User: The target is a putative pentatricopeptide protein from the IRL clade.

Target sequence: MVMSYKVQFLSSNWIIIAKGFKLDHVSYRTLINELCKTGETRAALQVLRKIERILVKPNVLMYTTIIDSLCKDKLVIDAYDLYSEMIKKISPDVVTYNTLVHGFCIAGQLKEAIGFIDHTLLKT

Starting antibody Fv, numbered sequentially along each chain: VH: EVQLVQSGPEVKKPGASIKVSCRASGYPFFLAPLTWVRQAPGQGLEWMGWIYFGSGSTNSAQKFQGRVTMTTDTSTSTAYMEVRSLRSDDTAVYYCARLSRSRYYPDGFDYWGQGTLVTVSS VL: DIVMTQSPLSLPVTLGQPASISCRSSRGLVDSNGFTWLNWFQQRPGQSPRRLIHNVDNRVSGVPDRFSGSGSRTDFTLKISRVEAEDVGVYYCMQALDDRITFGQGTKVEIK

In silico complex, binder last:
């Protein structure tokens, strides 16, 4: 049985309805990825916030997927702010760093990307 | 822990210049601009400009173009803001700040330095 | 630069009563993605400013529910539903369209 879990968002109150089911980390990651692939980056971020309220801990991949989507939307400042939140909660991995650096580079902020590498990545 | 630590208060005579420092630590400061804002006694907030640490790229309010120079020293993670040809109406508290400009993230991370009082008097 | 005009500039209020602050911009604050770059800051006496409202109506975490923002394009409002003693201070609107910043003149809220 193929279960559809595309959801409709209403105002700032988003509800995931899979009647009688709880979604796990894999299902939430899949939802976030599909929302990002269809250009629904704001909705993906709202899913991330909902996950935290229902005691499902977001992981590195969920953050990185949304950070990448924000960079592709040319919202590199939003991506930077999400990264700043992420590092207070979980340790980024190399994919996270590469995603952010690439995003700033294609936005024309090459010196900022180099400075980030020098002061963050090479110090570790 | 995020810190924006500014230089101490200064008294200057009209016609002099002042250079205020702001040392950044505890956040990924190379990816965001550092913003300078001043506030004269009993007056409102006034944006002066911003500078990116990495590139040294700047922008400033029209009022300050030609009188204000913003620079960085990346080896010490310190930004500088210089006001030349000081007048008595340049007496103000000068702040450095990292101000969030996110569209979707309402809990953006705003950080303010402690402020630097510059008094211009004869 | 975009001019931000607040009214009133002085707002004495009785404790427990509502307060309303208006802010008008010299041009529309909506960007190409449909976001409106209007923010509200509070500065308590002797303190650095803090953000209350992000992008018109988004309350920053830790800001009490009695604060709300509204408006569109060039005309914006900050409301305090019931003023408390800790709300004394100066309130600023701020625009950040096109990475340039301007503040309104400020509105001094004080208890009568």
């Amino acid at each position: 049985m193929v279960m559809s879990y595309k959801v409709q968002f209403l105002s700032s109150n988003w509800i995931i309805i899979a009647k009688g089911f709880k979604l796990d980390h894999v299902s939430y990651r899949t939802l976030i990825n599909e929302l990002c692939k269809t250009g629904e980056t704001r909705a993906a971020l709202q899913v991330l916030r909902k996950i935290e309220r229902i005691l499902v801990k977001p992981n590195v991949l969920m953050y990185t997927t949304i950070i990448d989507s924000l960079c592709k939307d040319k919202l590199v400042i939003d991506a930077y702010d999400l990264y700043s939140e992420m590092i207070k909660k979980i340790s980024p991995d190399v994919v996270t760093y590469n995603t952010l650096v690439h995003g700033f580079c294609i936005a024309g902020q090459l010196k900022e990307a180099i400075g980030f590498i020098d002061h963050t990545l090479l110090k570790t | 822990e995020v810190q924006l630590v500014q230089s101490g208060p200064e008294v200057k005579k009209p016609g002099a210049s002042i250079k205020v420092s702001c040392r950044a630590s505890g956040y990924p400061f190379f990816l965001a601009p550092l913003t300078w804002v001043r506030q004269a006694p009993g007056q409102g907030l006034e944006w002066m400009g911003w500078i990116y640490f990495g590139s040294g790229s700047t922008n400033s309010a029209q009022k300050f173009q030609g009188r204000v120079t913003m620079t960085t020293d990346t080896s010490t993670s310190t930004a500088y803001m210089e006001v030349r040809s000081l007048r008595s109406d340049d007496t103000a508290v000068y702040y450095c700040a990292r101000l969030s400009r996110s569209r979707y993230y309402p809990d953006g991370f705003d950080y303010w330095g402690q402020g630097t009082l510059v008094t211009v008097s004869s | 630069d975009i001019v931000m005009t607040q009214s009133p500039l002085s707002l004495p209020v009785t404790l427990g009563q509502p307060a309303s602050i208006s802010c008008r911009s010299s041009r529309g604050l909506v960007d190409s993605n449909g976001f409106t770059w209007l923010n509200w800051f509070q500065q308590r006496p002797g303190q650095s400013p803090r953000r209350l409202i992000h992008n018109v109506d988004n309350r920053v975490s830790g800001v009490p529910d009695r604060f709300s923002g509204s408006g569109s394009r060039t005309d914006f409002t900050l409301k305090i539903s019931r003023v408390e003693a800790e709300d004394v201070g100066v309130y600023y609107c701020m625009q950040a369209l096109d990475d340039r910043i301007t503040f309104g003149q400020g509105t001094k809220v004080e208890i009568k």

Expert: All structures and outcomes here are computed predictions, untested by experiment.

User: Heavy-chain Phe30 touches target Gly115, Phe116 and His119, and heavy-chain Tyr104 meets target Arg42, Leu75 and Asp78. Heavy-chain Phe29 and Gly54 only graze the target. Would heavy-chain F29Y/F30V/G54L/Y104F change binding?

Expert: Yes, predicted binding is much weaker, so the starting design remains the current lead. The variant cannot be placed reliably, leaving no contacts to explain why.

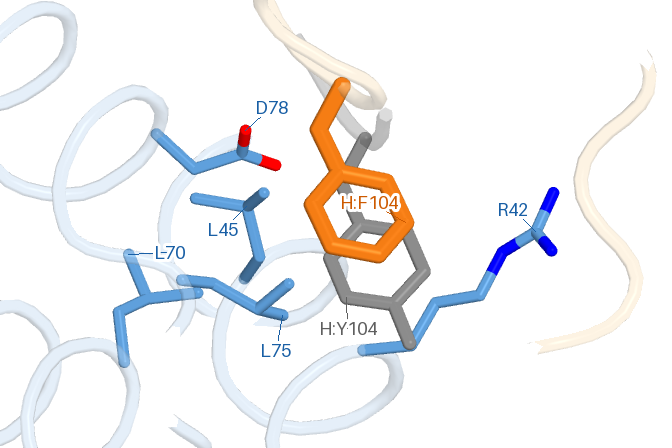
Heavy-chain Y104F, old side chain gray and new orange, with target Arg42, Leu75 and Asp78 in blue. Only one of the repeated predictions is pictured each time, with dashes for its possible hydrogen bonds; the description keeps to bonds found in a majority of the models.

User: Heavy-chain Tyr105 touches target Asp81 and hydrogen-bonds to target Glu85, while light-chain Trp37, Ala96 and Ile101 make no lasting contact. Is heavy-chain Y105F with light-chain W37L/A96S/I101Y bad news for binding?

Expert: No, predicted binding rises, and this becomes the current lead. Heavy-chain Phe105 settles against target Leu45, Leu70, Asp78 and Leu82. Losing the hydroxyl probably suits this leucine-rich patch, though the light-chain mutations may contribute indirectly.

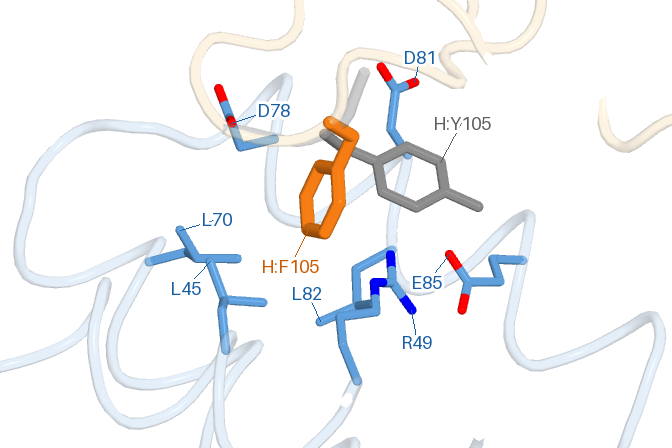
Heavy-chain Y105F with target Leu45, Leu70, Leu82 and Glu85.

User: Heavy-chain Ser57 now hydrogen-bonds to target Glu112, and heavy-chain Phe109 touches target Asp81 and Ser84. Imagine heavy-chain S57N/F109Q. How would affinity compare?

Expert: Predicted affinity is higher, and both mutations carry forward. Neither new residue keeps hold of the target, and heavy-chain Pro28 loses contacts too, so the contacts do not explain the gain.

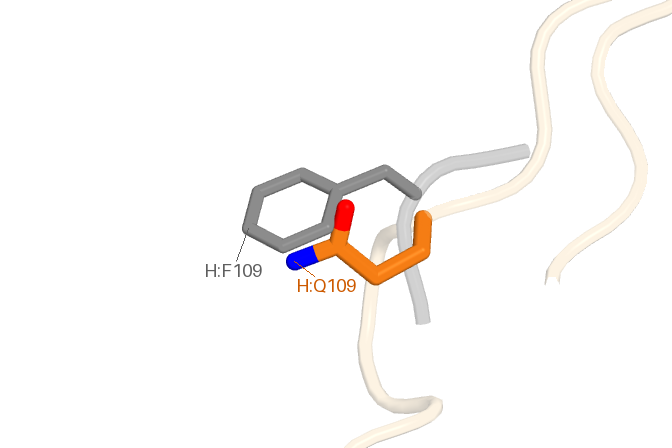
Heavy-chain F109Q, with the old binder laid onto the new pose and no target residue close enough to draw.

User: Heavy-chain Phe30 touches target Gly115 and His119; heavy-chain Tyr52 and Ser55 touch target Glu112 and Lys111, respectively. Heavy-chain Tyr104 lies against target Arg42, Leu45, Leu70 and Leu75. Verdict on heavy-chain F30I/Y52N/S55T/Y104D?

Expert: Strongly detrimental in the prediction, so the current lead stands. No trustworthy arrangement emerges. Aspartate among leucines is plausibly costly, but its effect is not isolated.

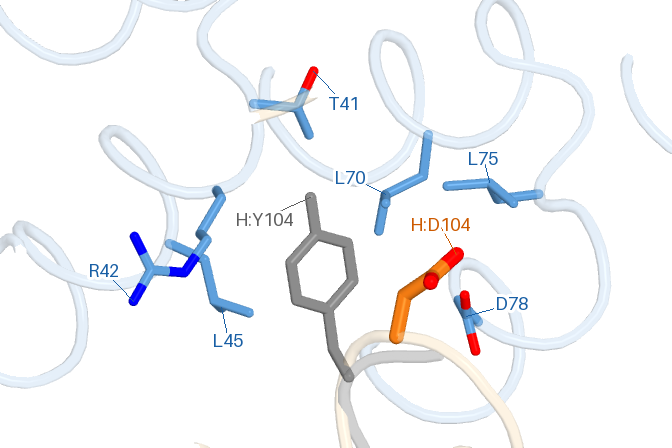
Heavy-chain Y104D with target Arg42, Leu45, Leu70 and Leu75.

User: Heavy-chain Tyr104 and Phe105 cover the target's leucine patch, heavy-chain Gly54 skims target Lys111, and light-chain Phe35 touches target Arg42. Would heavy-chain G54I/Y104R/F105Y with light-chain F35W bind any differently?

Expert: Yes, it is expected to bind far more weakly and is dropped. Its placement is uncertain, though the added charge and hydroxyl may suit the leucines poorly.

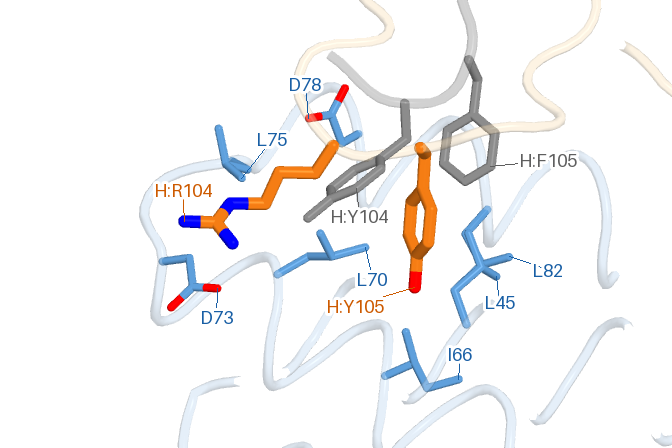
Heavy-chain Y104R/F105Y with target Leu45, Leu70, Asp78 and Leu82.

User: Heavy-chain Pro28 and Gly54 only brush target Tyr80 and Lys111, respectively, as light-chain Asn33 does target Asp73 and Leu75. Is heavy-chain P28D/G54Y with light-chain N33H bad news?

Expert: No, modelled binding improves, making this the current lead. Heavy-chain Asp28 hydrogen-bonds to target Tyr80, and heavy-chain Tyr54 rests against target Gly115 and His119. Light-chain His33 touches target Leu75 and Asp73, hydrogen-bonding to the latter's backbone. Together they probably fill out loosely engaged edges.

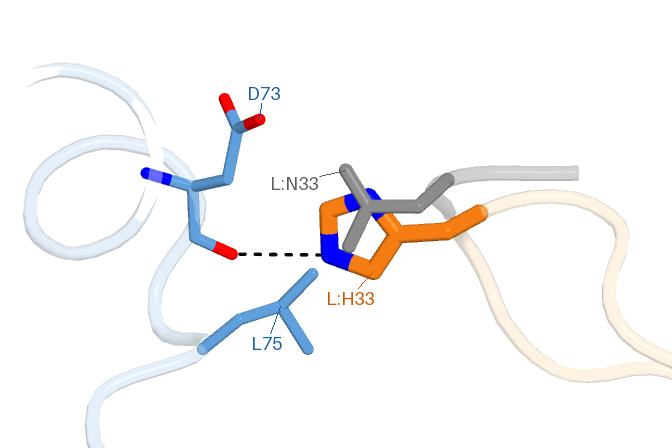
Light-chain N33H with target Asp73 and Leu75.

User: Heavy-chain Tyr54 now covers target Gly115 and His119, while heavy-chain Tyr104 spans target Arg42, Leu45, Leu70, Leu75 and Asp78. Verdict on heavy-chain Y54S/Y104W?

Expert: Predicted to be very detrimental, so neither is kept. Heavy-chain Ser54 merely grazes target Glu112, and heavy-chain Trp104 loses the leucines. Serine may be too small and tryptophan awkwardly large.

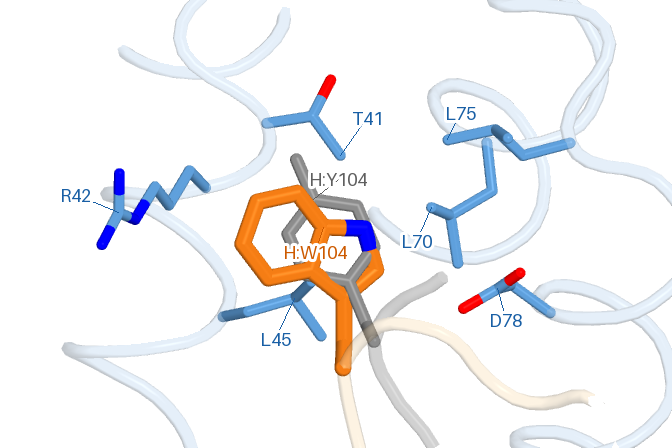
Heavy-chain Y104W with target Arg42, Leu45, Leu70 and Asp78.

User: Heavy-chain Ser102 hydrogen-bonds to target Asp78 and Asp81. Heavy-chain Tyr104 and Phe105 share the leucine patch, and heavy-chain Phe53 has no stable contact. Imagine heavy-chain F53P/S102A/Y104H/F105L. How would affinity compare?

Expert: Computed affinity is far lower, and the current lead stays. The binder shifts, heavy-chain Ala102 loses the hydrogen bonds, and heavy-chain Leu105 retains only target Leu45. These losses probably outweigh a new hydrogen bond from heavy-chain His104 to target Asp78.

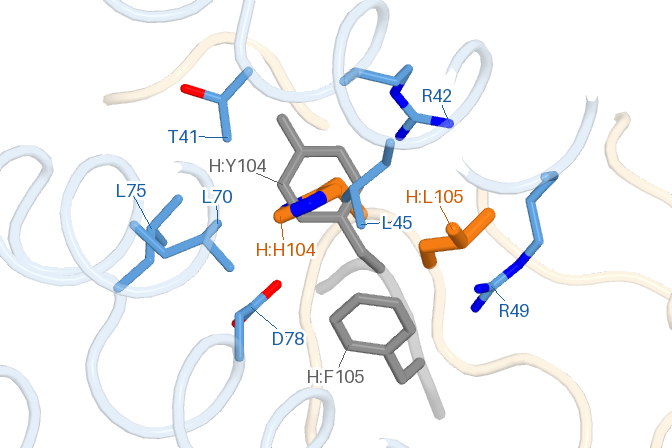
Heavy-chain Y104H/F105L with target Leu45, Leu70, Leu75 and Asp78.

User: Heavy-chain Phe30 touches target Tyr80, Gly115, Phe116 and His119, while heavy-chain Tyr104 sits on the leucines. Would heavy-chain F30D/Y104F change binding?

Expert: Yes, predicted binding is much weaker, and the variant is set aside. Heavy-chain Asp30 disengages, while heavy-chain Phe104 keeps its partners except target Leu75. Trading a ring for a charge beside target aromatics is a plausible cause, though the missing hydroxyl could also matter.

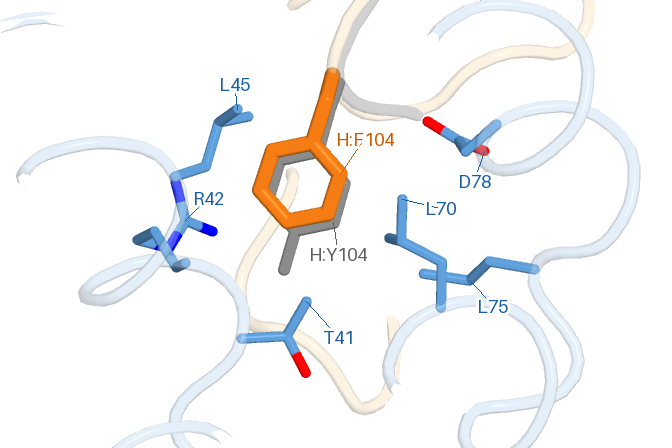
Heavy-chain Y104F with target Arg42, Leu45, Leu70 and Leu75.

User: Heavy-chain Leu31 nestles among target Val76, Ile77, Tyr80, Phe104, Gln109 and Glu112. Heavy-chain Phe105 touches target Leu45, Asp78, Asp81 and Leu82; heavy-chain Phe29 has no regular partner. Is heavy-chain F29Y/L31F/F105L bad news?

Expert: Yes, modelled binding suffers badly, so the current lead holds. Heavy-chain Leu105 keeps the same partners, but heavy-chain Phe31 trades target Val76, Ile77 and Gln109 for Ala113 and Phe116. Its ring may crowd heavy-chain Phe30, which loses target Tyr80 and Phe116.

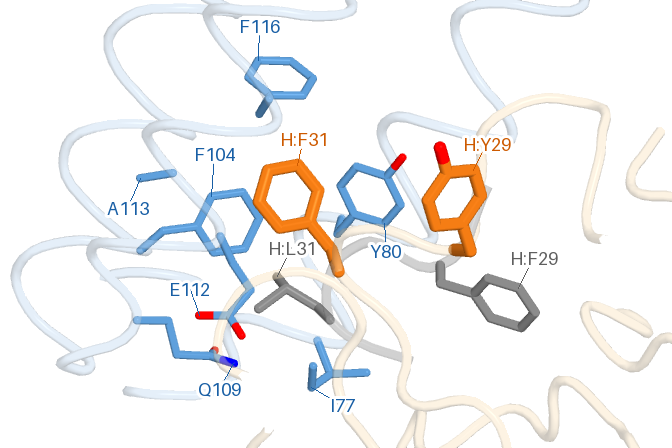
Heavy-chain F29Y/L31F with target Ile77, Tyr80, Phe104 and Phe116.

User: Heavy-chain Tyr104, on the leucine patch, shares target Arg42 with light-chain Phe35. Imagine heavy-chain Y104W with light-chain F35H. How would affinity compare?

Expert: Expected affinity is much lower, so neither carries forward. Light-chain His35 hydrogen-bonds to target Arg42, while heavy-chain Trp104 exchanges target Leu45 for Thr41. The polar gain may not repay the altered packing.

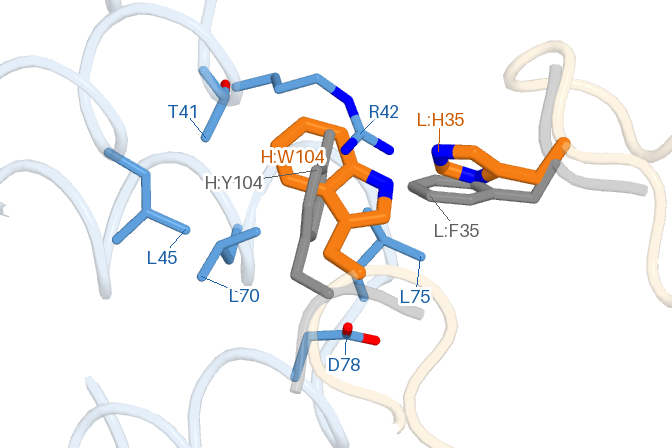
Heavy-chain Y104W and light-chain F35H with target Thr41, Arg42 and Leu45.

User: Starting from those same rings against target Arg42, what is the verdict on heavy-chain Y104W with light-chain F35E?

Expert: Highly detrimental to predicted binding, leaving the current lead in place. Light-chain Glu35 forms a salt bridge with target Arg42, but heavy-chain Trp104 loses target Leu45 and light-chain His33 releases target Asp73. Charge pairing apparently cannot offset the poorer fit.

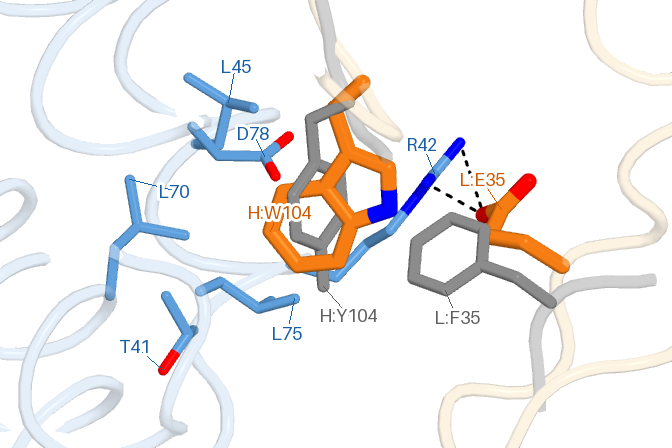
Heavy-chain Y104W and light-chain F35E with target Arg42, Leu45 and Leu75.

User: Heavy-chain Tyr27 makes no lasting contact, heavy-chain Leu31 reaches target Val76 and Ile77, and heavy-chain Tyr104 covers the leucines. Would heavy-chain Y27E/L31F/Y104W bind any differently?

Expert: Yes, far more weakly by prediction, so it is dropped. Heavy-chain Phe31 again loses target Val76 and Ile77, heavy-chain Phe30 sheds contacts, and heavy-chain Trp104 misses target Leu70 and Leu75. Both enlarged side chains may fit poorly.

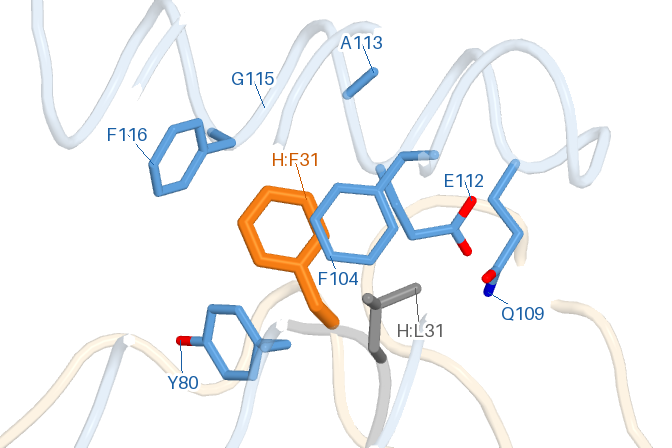
Heavy-chain L31F with target Tyr80, Phe104, Glu112 and Phe116.

User: Heavy-chain Phe30 meets the target's aromatics, heavy-chain Ser102 its Asp78 and Asp81, and heavy-chain Tyr104 its leucines. Is heavy-chain F30L/S102F/Y104Q bad news?

Expert: Yes, computed binding falls sharply, and the current lead stays. No reliable placement emerges, so the cause is uncertain, but phenylalanine cannot replace serine's side-chain hydrogen bonds.

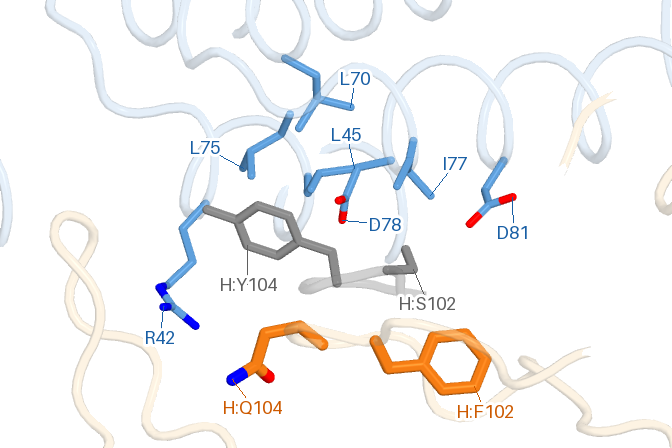
Heavy-chain S102F/Y104Q laid onto the earlier pose, with target Leu45, Leu70, Asp78 and Asp81.

User: Which design is best overall?

Expert: The one combining heavy-chain P28D/G54Y/S57N/Y105F/F109Q with light-chain N33H/W37L/A96S/I101Y. It is predicted to bind far better than the start, with moderate confidence in its interface.

Final sequence: VH: EVQLVQSGPEVKKPGASIKVSCRASGYDFFLAPLTWVRQAPGQGLEWMGWIYFYSGNTNSAQKFQGRVTMTTDTSTSTAYMEVRSLRSDDTAVYYCARLSRSRYFPDGQDYWGQGTLVTVSS VL: DIVMTQSPLSLPVTLGQPASISCRSSRGLVDSHGFTLLNWFQQRPGQSPRRLIHNVDNRVSGVPDRFSGSGSRTDFTLKISRVEAEDVGVYYCMQSLDDRYTFGQGTKVEIK

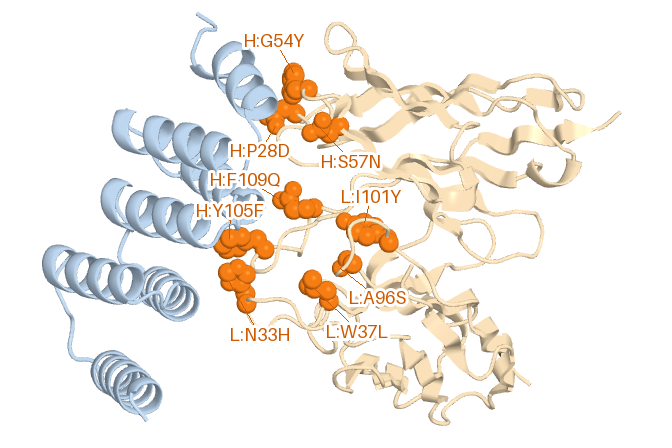
The final complex, target pale blue and binder pale orange, with mutated side chains as orange spheres.

User: What does this target want from a binder?

Expert: The predictions favor heavy-chain Tyr104 and Phe105 on the patch formed by target Leu45, Leu70, Leu75 and Leu82, with a small hydrogen-bond donor, heavy-chain Ser102, beside target Asp78 and Asp81. Around target Tyr80, they favor aromatic heavy-chain Phe30 next to the smaller, aliphatic Leu31.

At the edges, they favor hydrogen bonding from heavy-chain Asp28 and light-chain His33, and rings at heavy-chain 54 and light-chain 35, against target His119 and Arg42 respectively.

They argue against replacing heavy-chain Tyr104, Phe30 or Ser102, enlarging heavy-chain Leu31, or making light-chain 35 polar. Every variant combines mutations, however, so each single-position preference remains an inference.